# Minibinder mutations against a Pseudomonadota helix-turn-helix domain

The target is a helix-turn-helix domain from Pseudomonadota.

Target sequence: MDLQAIFTTRFKQARKAKKLTQEQLGIAIGLDEFVASTRINRYEKGIHLPDLQTLARIAEILDVPPAFFFAEDVLAENILIFKMNNNEKKASMKTNPLQNKFSDLK

Starting binder sequence: MKKLLELELVKDELEELIEYFKEMRDEILEEGPDDPKNREDIEIISEIIEVLEEVMEAAKEEEQ

Predicted starting complex, target first:
């Protein structure tokens, strides 16, 4: 598998889904505004990959599990579905989660 | 809840990624888990592995 090509595809996909520019994403993860767009562009072009800690911050801002960035099309969709299902599970933990599981989706 | 796609379509990829990240975590563990940077990297890798393993389990449950 070509993890670099997969990463750049998923990275751009997730950034565009959140409607963030490269500069906005860089600022959101804590980069200096003067280097933000350049650093993010290098990640999207595959010039270098972020380290794991930077990746975790990117994943948090883009609202995807970090695993998403390494998955091809079908698995990537499954990971997002899994995260969506887990968010509903976590949201219902303050109430009775067994009563709310799956019953509200048609 | 959206139904997860069939396990057959993703099983080989899941196994390859899980092994890849487990090997990465093992290498960092050999460097020393007392280093705070390595500890954070191990936690991030462990989350990645956990998500991949849980996706595999969920797909198995939907296929029976």
């Amino acid at each position: 598998m070509d993890l670099q090509a997969i990463f750049t595809t998923r990275f751009k996909q997730a950034r565009k889904a959140k409607k963030l520019t490269q500069e906005q994403l860089g600022i959101a993860i804590g980069l200096d505004e003067f280097v933000a767009s350049t650093r993010i562009n290098r990640y999207e072009k595959g010039i270098h990959l972020p380290d794991l800690q930077t990746l975790a911050r990117i994943a948090e801002i883009l609202d995807v599990p970090p695993a998403f960035f390494f998955a091809e099309d079908v698995l990537a969709e499954n990971i997002l579905i899994f995260k969506m299902n887990n968010n509903e599970k976590k949201a219902s933990m303050k109430t009775n989660p067994l009563q709310n599981k799956f019953s509200d989706l048609k | 809840m959206k139904k997860l796609l069939e396990l057959e379509l993703v099983k080989d990829e899941l196994e390859e990624l899980i092994e890849y990240f487990k090997e990465m975590r093992d290498e960092i563990l050999e460097e020393g888990p007392d280093d705070p940077k390595n500890r954070e990297d191990i936690e991030i890798i462990s989350e990645i592995i956990e998500v991949l393993e849980e996706v595999m389990e969920a797909a198995k449950e939907e296929e029976q």

All structures and binding effects described here are predicted by computation, not measured.

## L52Y

Problem: What does L52Y, in the binder's second helix, do to the starting design, the first parent?

Solution: Predicted affinity is essentially unchanged, so the parent stays. Binder Leu52 rests against target Ala67. Tyrosine keeps that contact, hydrogen-bonds to the same residue's backbone and reaches target Ile79. The larger side chain fits, but its extra contacts bring no clear benefit.

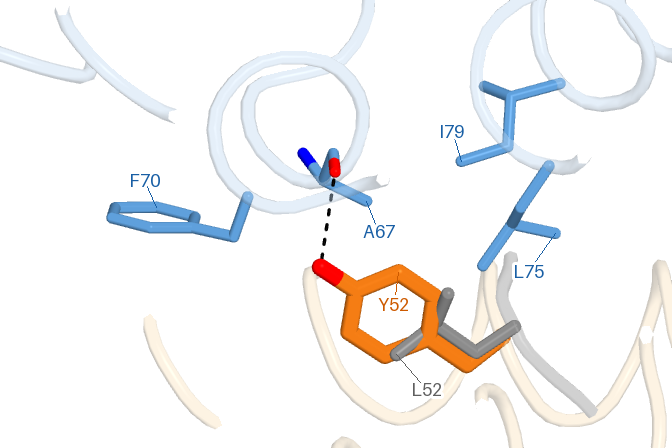
L52Y near target Ala67 and Ile79, with the old side chain gray, the new one orange and target residues blue. In every panel, a dashed line is a polar contact in that particular model; some don't hold up in repeat predictions, and the text doesn't count them.

## L9E+E13D

Problem: How does the first helix respond to L9E+E13D?

Solution: The mutant underperforms in silico and is dropped. Binder Glu9 gives up leucine's contact with target Val74. Binder Glu13 lies against target Glu72 and Leu75 and hydrogen-bonds to the Glu72 backbone. The shorter aspartate loses these interactions yet stays near Glu72's negative charge, plausibly keeping the repulsion without the compensation.

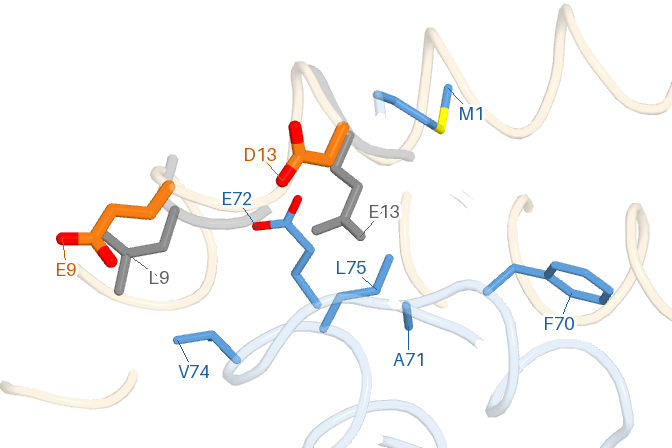
L9E+E13D with target Glu72, Val74 and Leu75.

## I48F+E54D

Problem: What follows from I48F+E54D in the second helix?

Solution: The modelled interaction gets weaker, and neither mutation is kept. Binder Ile48 sits on target Pro66 and Ala67, whereas phenylalanine trades Ala67 for target Leu55 and Phe70. Binder Asp54 still touches target Phe82, as Ala58 now does, but binder Lys37 loses its backbone hydrogen bond to target Gln53. The bulky ring may displace the helix, though its effect is not isolated.

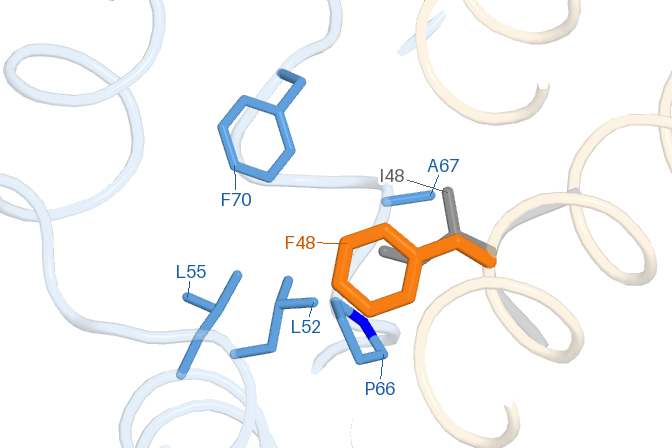
I48F among target Leu55, Pro66, Ala67 and Phe70.

## D41W

Problem: How does D41W, earlier in the second helix, compare with the parent?

Solution: It is predicted to bind more weakly and is discarded. Binder Asp41 touches target Leu52, and tryptophan also contacts target Gln53, while binder Lys37's backbone bond to Gln53 disappears. The large indole may be awkward to accommodate here.

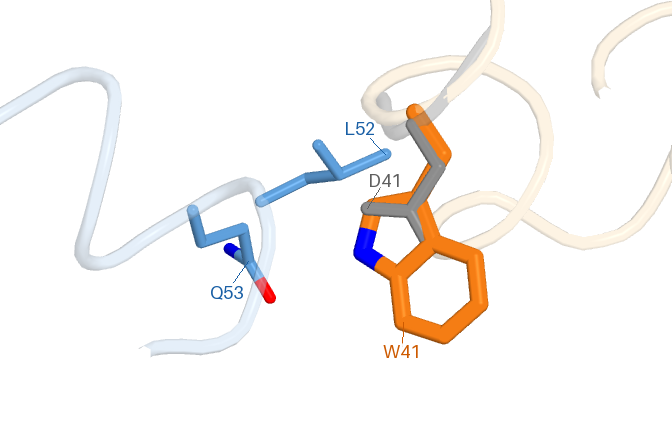
D41W beside target Leu52 and Gln53.

## E54S

Problem: What happens when E54S shortens a second-helix side chain?

Solution: Predicted affinity holds steady, and the parent remains. Like glutamate, binder Ser54 touches target Phe82, so the charge appears dispensable. Binder Lys37 again loses its bond to target Gln53, suggesting that this loss alone does not explain the tryptophan result.

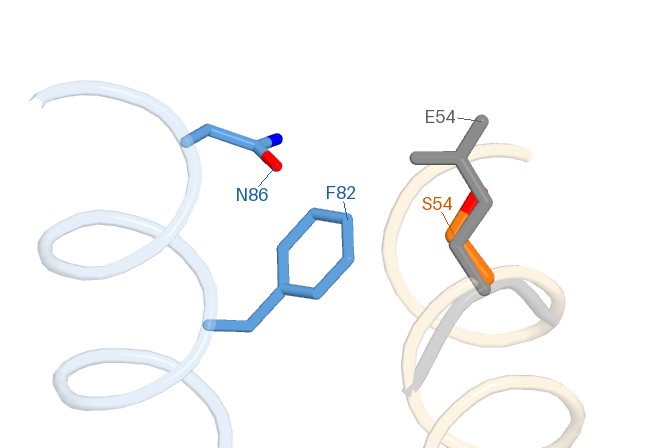
E54S with target Phe82 and Asn86.

## M1S

Problem: What is the effect of M1S at the binder's N-terminus?

Solution: The mutant outperforms in silico and becomes the parent. Binder Met1 leans on target Asn85, while the small, polar serine has no lasting contact with the target. The contacts do not explain the gain.

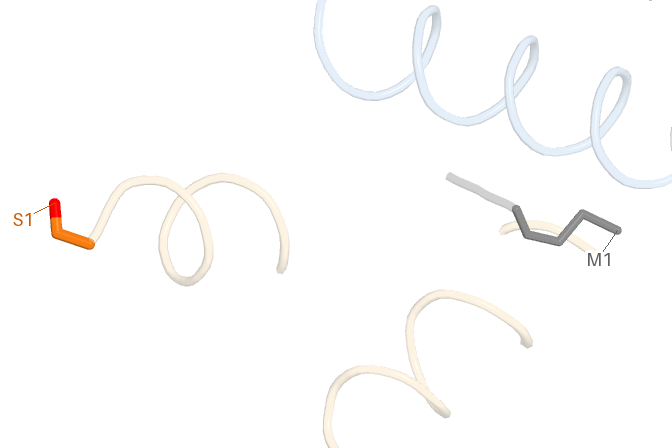
M1S, with the old binder laid onto the new pose and no target residue close enough to draw.

## L9E+V10I

Problem: How does the new parent take L9E+V10I in its first helix?

Solution: The modelled interaction is about as strong as before, so neither mutation is adopted. Binder Leu9 has no stable contact in this parent, and glutamate only grazes target Val74. Binder Ile10 keeps valine's contacts with target Val74 and Leu75 and adds Asn78. Tolerance of Glu9 here points toward Asp13 in the earlier setback, although the parents differ.

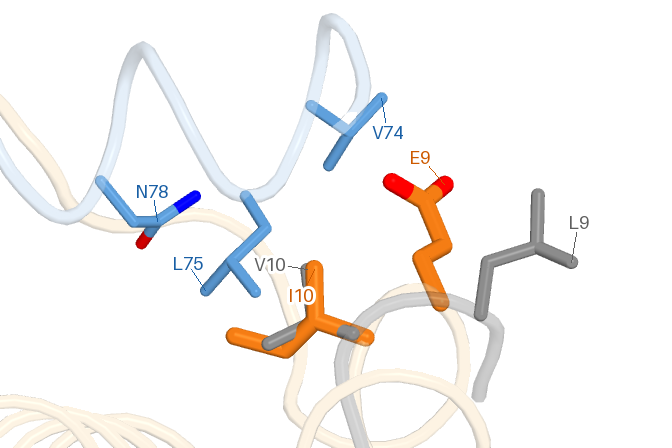
L9E+V10I near target Val74, Leu75 and Asn78.

## E13V+F21H+E40R

Problem: What does E13V+F21H+E40R, spanning both helices, do?

Solution: Predicted affinity decreases sharply, and the mutant is rejected. Binder Val13 cannot form glutamate's side-chain hydrogen bond, leaves target Glu72 and Leu75, and only brushes target Met1. Binder His21 still meets target Phe70, but is more polar than phenylalanine, and Arg40 stays on target Gln53 with its charge reversed. Binder Ile45 leaves target Leu52, while Val51 gains target Ile79. Position 13 is a plausible culprit, but any of the mutations may contribute.

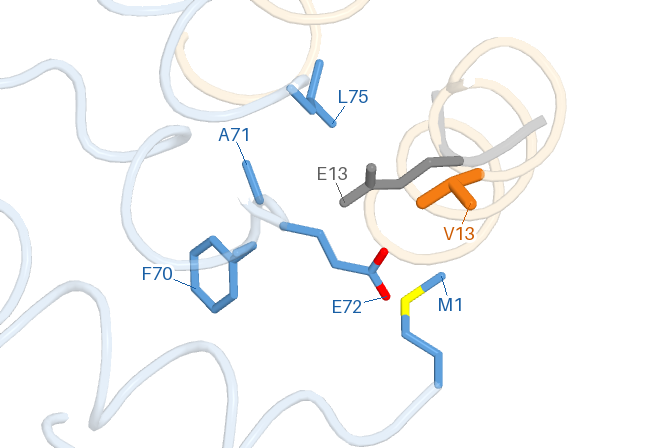
E13V with target Met1, Glu72 and Leu75.

## V10T+E54F

Problem: How does V10T+E54F, with one mutation in each helix, fare?

Solution: It is predicted to bind much more weakly and is not retained. Threonine resembles valine in shape but carries a hydroxyl, and binder Thr10 loses the nonpolar contacts with target Val74 and Leu75. Binder Phe54 stays on target Phe82, and Val51 picks up target Ile79. Polarity at position 10 could be costly, though the new ring may share the blame.

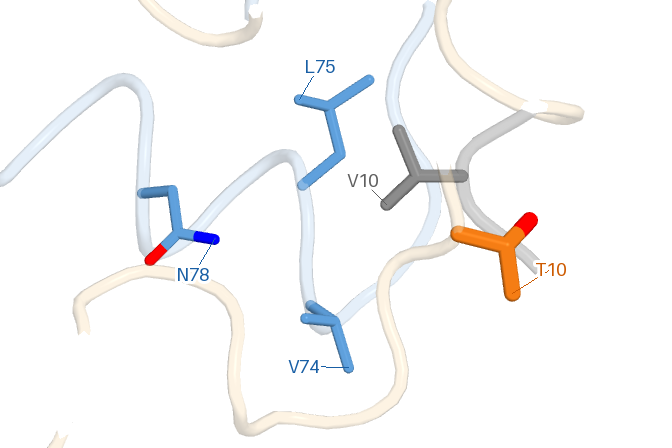
V10T beside target Val74, Leu75 and Asn78.

## L14P

Problem: What does L14P do in the middle of the first helix?

Solution: The modelled interaction gets far weaker, so leucine stays. Binder Pro14 still touches target Leu75, but the pose shifts. Binder Val10 leaves target Val74 and Leu75, and Glu13 loses its bond to the target Glu72 backbone. Proline lacks the amide hydrogen that a helix relies on and probably distorts this stretch.

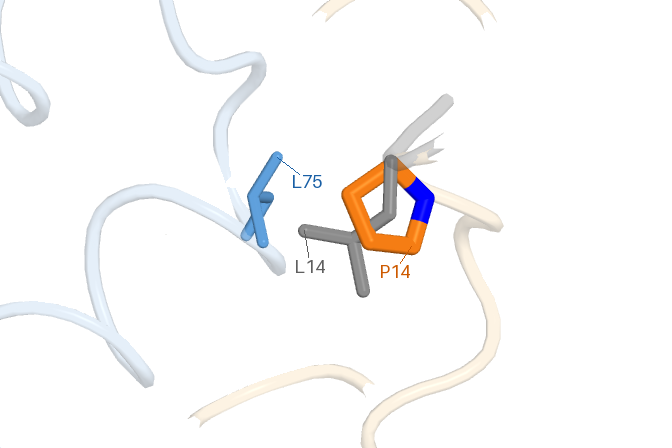
L14P next to target Leu75.

## E16W+I45L

Problem: Does E16W+I45L, again spanning both helices, alter the prediction?

Solution: The mutant matches the parent in silico and does not replace it. Binder Trp16 keeps glutamate's contact with target Met1 and extends to target Leu3. Binder Leu45 covers target Leu52, as its isomer does. Both positions seem accommodating.

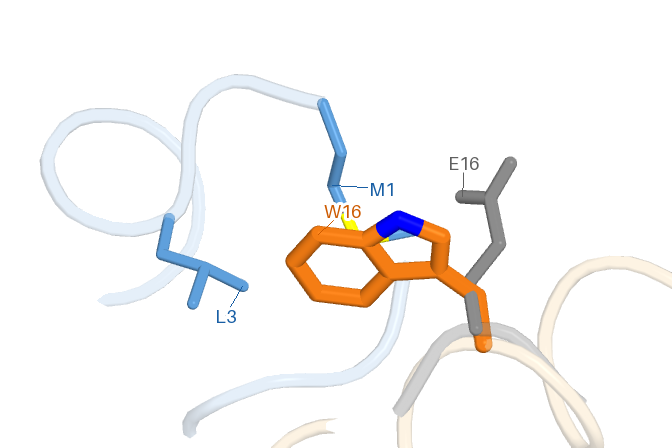
E16W with target Met1 and Leu3.

## K3F+L52Y+A58I

Problem: What comes of K3F near the N-terminus, combined with L52Y+A58I in the second helix?

Solution: The combination is expected to enhance affinity and becomes the parent. Binder Lys3 and Ala58 have no persistent contacts, whereas Phe3 skims target Asn78 and Ile58 settles against target Phe82. Binder Tyr52 again bonds to the target Ala67 backbone and reaches target Ile79, which binder Val51 now touches in place of Val55. Since L52Y alone is neutral in the starting design, the added nonpolar side chains may matter, but no single mutation can be credited.

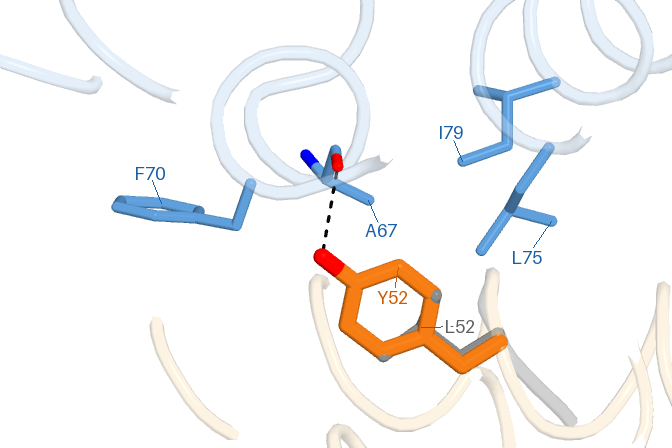
L52Y among target Ala67, Phe70, Leu75 and Ile79.

## D41E+E54N

Problem: How do the polar swaps D41E+E54N affect the second helix?

Solution: Predicted affinity barely moves, and the parent stands. Binder Glu41 preserves the contact with target Leu52, and Asn54 the one with target Phe82. Binder Lys37's bond to target Gln53 is lost, again without evident cost. Modest polar side chains seem to suffice at both positions.

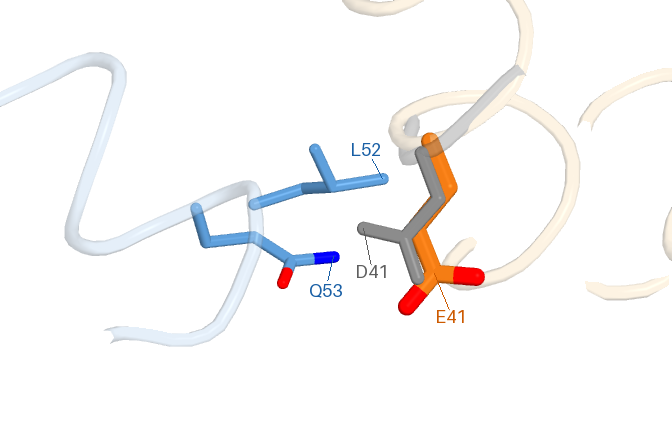
D41E near target Leu52 and Gln53.

## E13D+F21K

Problem: What results from E13D+F21K in the first helix?

Solution: The mutant underperforms severely in silico and is set aside. No reliable pose emerges, so its contacts are unknown. In the parent, binder Glu13 bonds to the target Glu72 backbone and Phe21 lies on target Phe70. Aspartate may be too short for the first role, and charged lysine poorly suited to the second.

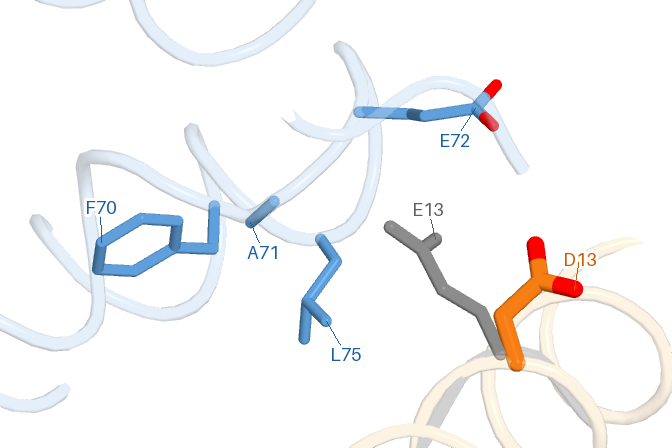
E13D, with the mutant laid onto the parent's pose, near target Phe70, Glu72 and Leu75.

## K37S+E40I+I48V

Problem: What does K37S+E40I+I48V do along the second helix?

Solution: No clear change in affinity is expected, so the parent is kept. Binder Ser37 retains the backbone bond to target Gln53 and adds a side-chain bond. Binder Ile40 touches Gln53 without glutamate's hydrogen bond, while Asp41 gains one, so these changes may offset each other. The smaller binder Val48 still covers target Pro66 and Ala67.

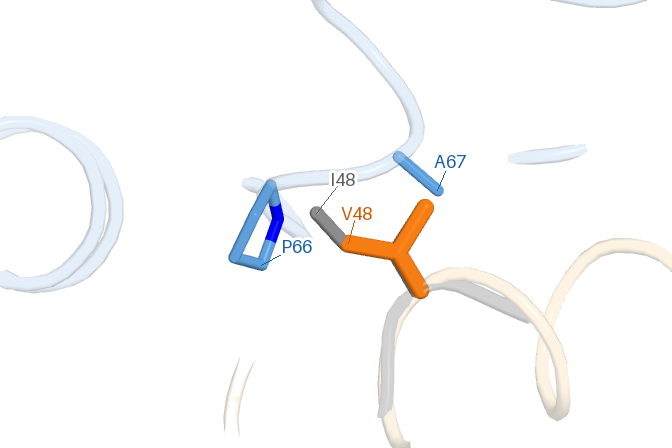
I48V against target Pro66 and Ala67.

## E16N+I44V

Problem: How does E16N+I44V, which shortens a side chain in each helix, compare?

Solution: Predicted binding stays level, and neither mutation goes forward. Binder Asn16 still touches target Met1. Binder Val44 keeps target Leu52 but loses isoleucine's reach to Gln53 and Ala56. Binder Lys37's bond to Gln53 and Glu40's packing against it give way to bonds from Asp41 and the Glu40 backbone, which may compensate.

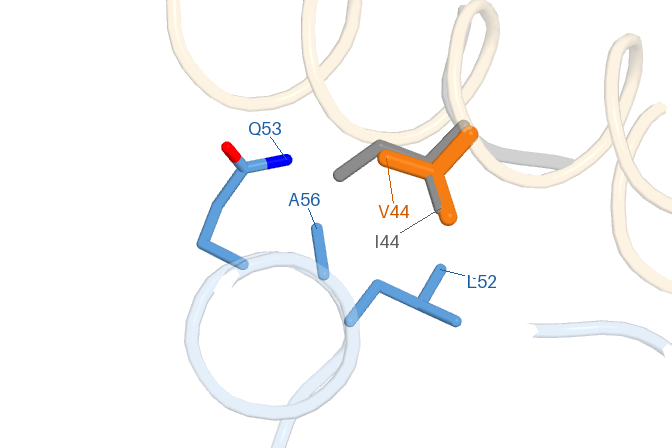
I44V with target Leu52, Gln53 and Ala56.

## V10I+V55M

Problem: What happens when V10I+V55M enlarges a valine in each helix?

Solution: The mutant is predicted to bind more tightly and becomes the parent. Binder Val55 touches only target Phe82, whereas the long, flexible methionine also reaches target Leu75, Asn78 and Ile79. Binder Ile10 keeps target Val74 and exchanges Leu75 for Phe102. Binder Asp41 gains a bond to target Gln53, and Glu6 leaves Val74. V10I is neutral alongside L9E in an earlier parent, so methionine filling nonpolar space is a likely, unproven explanation.

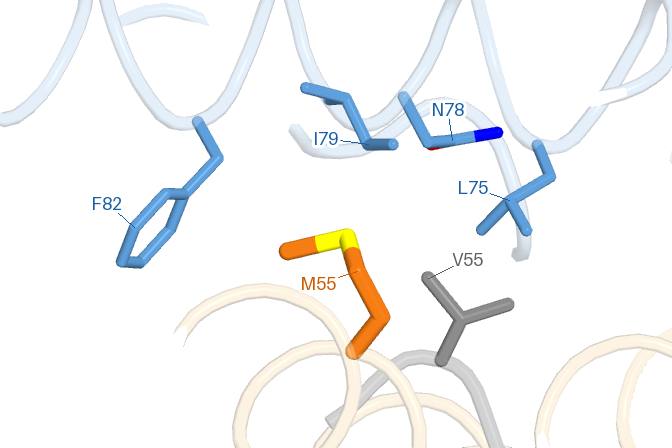
V55M among target Leu75, Asn78, Ile79 and Phe82.

## M1S+K3F+V10I+L52Y+V55M+A58I

The best design overall carries these mutations. It is predicted to bind far more tightly than the starting design, with a confidently modelled interface.

Final binder sequence: SKFLLELELIKDELEELIEYFKEMRDEILEEGPDDPKNREDIEIISEIIEVYEEMMEIAKEEEQ

In this model the binder also engages the target's C-terminal region. Binder Phe3 rests on target Leu105 and Lys106, and Ile58 on Phe102. Binder Glu62 hydrogen-bonds to target Asn100 and forms a salt bridge with Lys106.

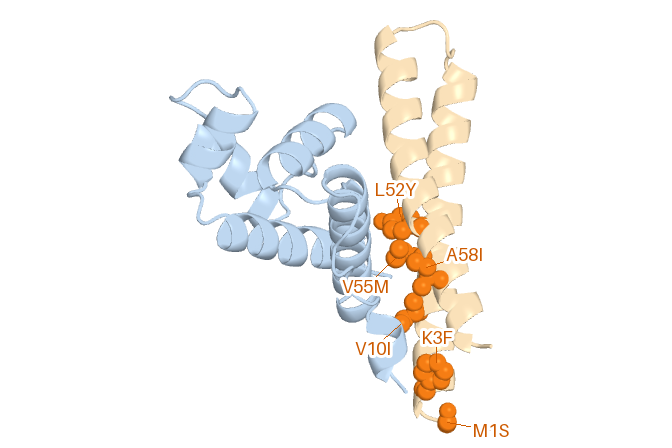
The final complex, with the target pale blue, the binder pale orange and side chains that differ from the start as orange spheres.

## What this target wants from a binder

The predictions favor two intact helices presenting a largely nonpolar face. On the first, they favor valine or isoleucine at position 10 against target Val74, Leu14 against target Leu75, and Leu17 and Phe21 against target Phe70. Glu13 appears worth keeping for its bond to the target Glu72 backbone, despite the like charge.

On the second helix, they favor a compact branched residue at position 48 over target Pro66 and Ala67, with Met55 and Ile58 covering the surface around target Phe82. Tyr52 fits but shows no benefit alone. Serine is preferred to methionine at the binder's N-terminus, while positions 16, 37 and 54 allow some variety.

The clearest things to avoid are proline at binder position 14 and tryptophan at 41. The predictions also disfavor aspartate or valine at 13, histidine or lysine at 21, threonine at 10, arginine at 40 and phenylalanine at 48 or 54, though these are tested only in combinations.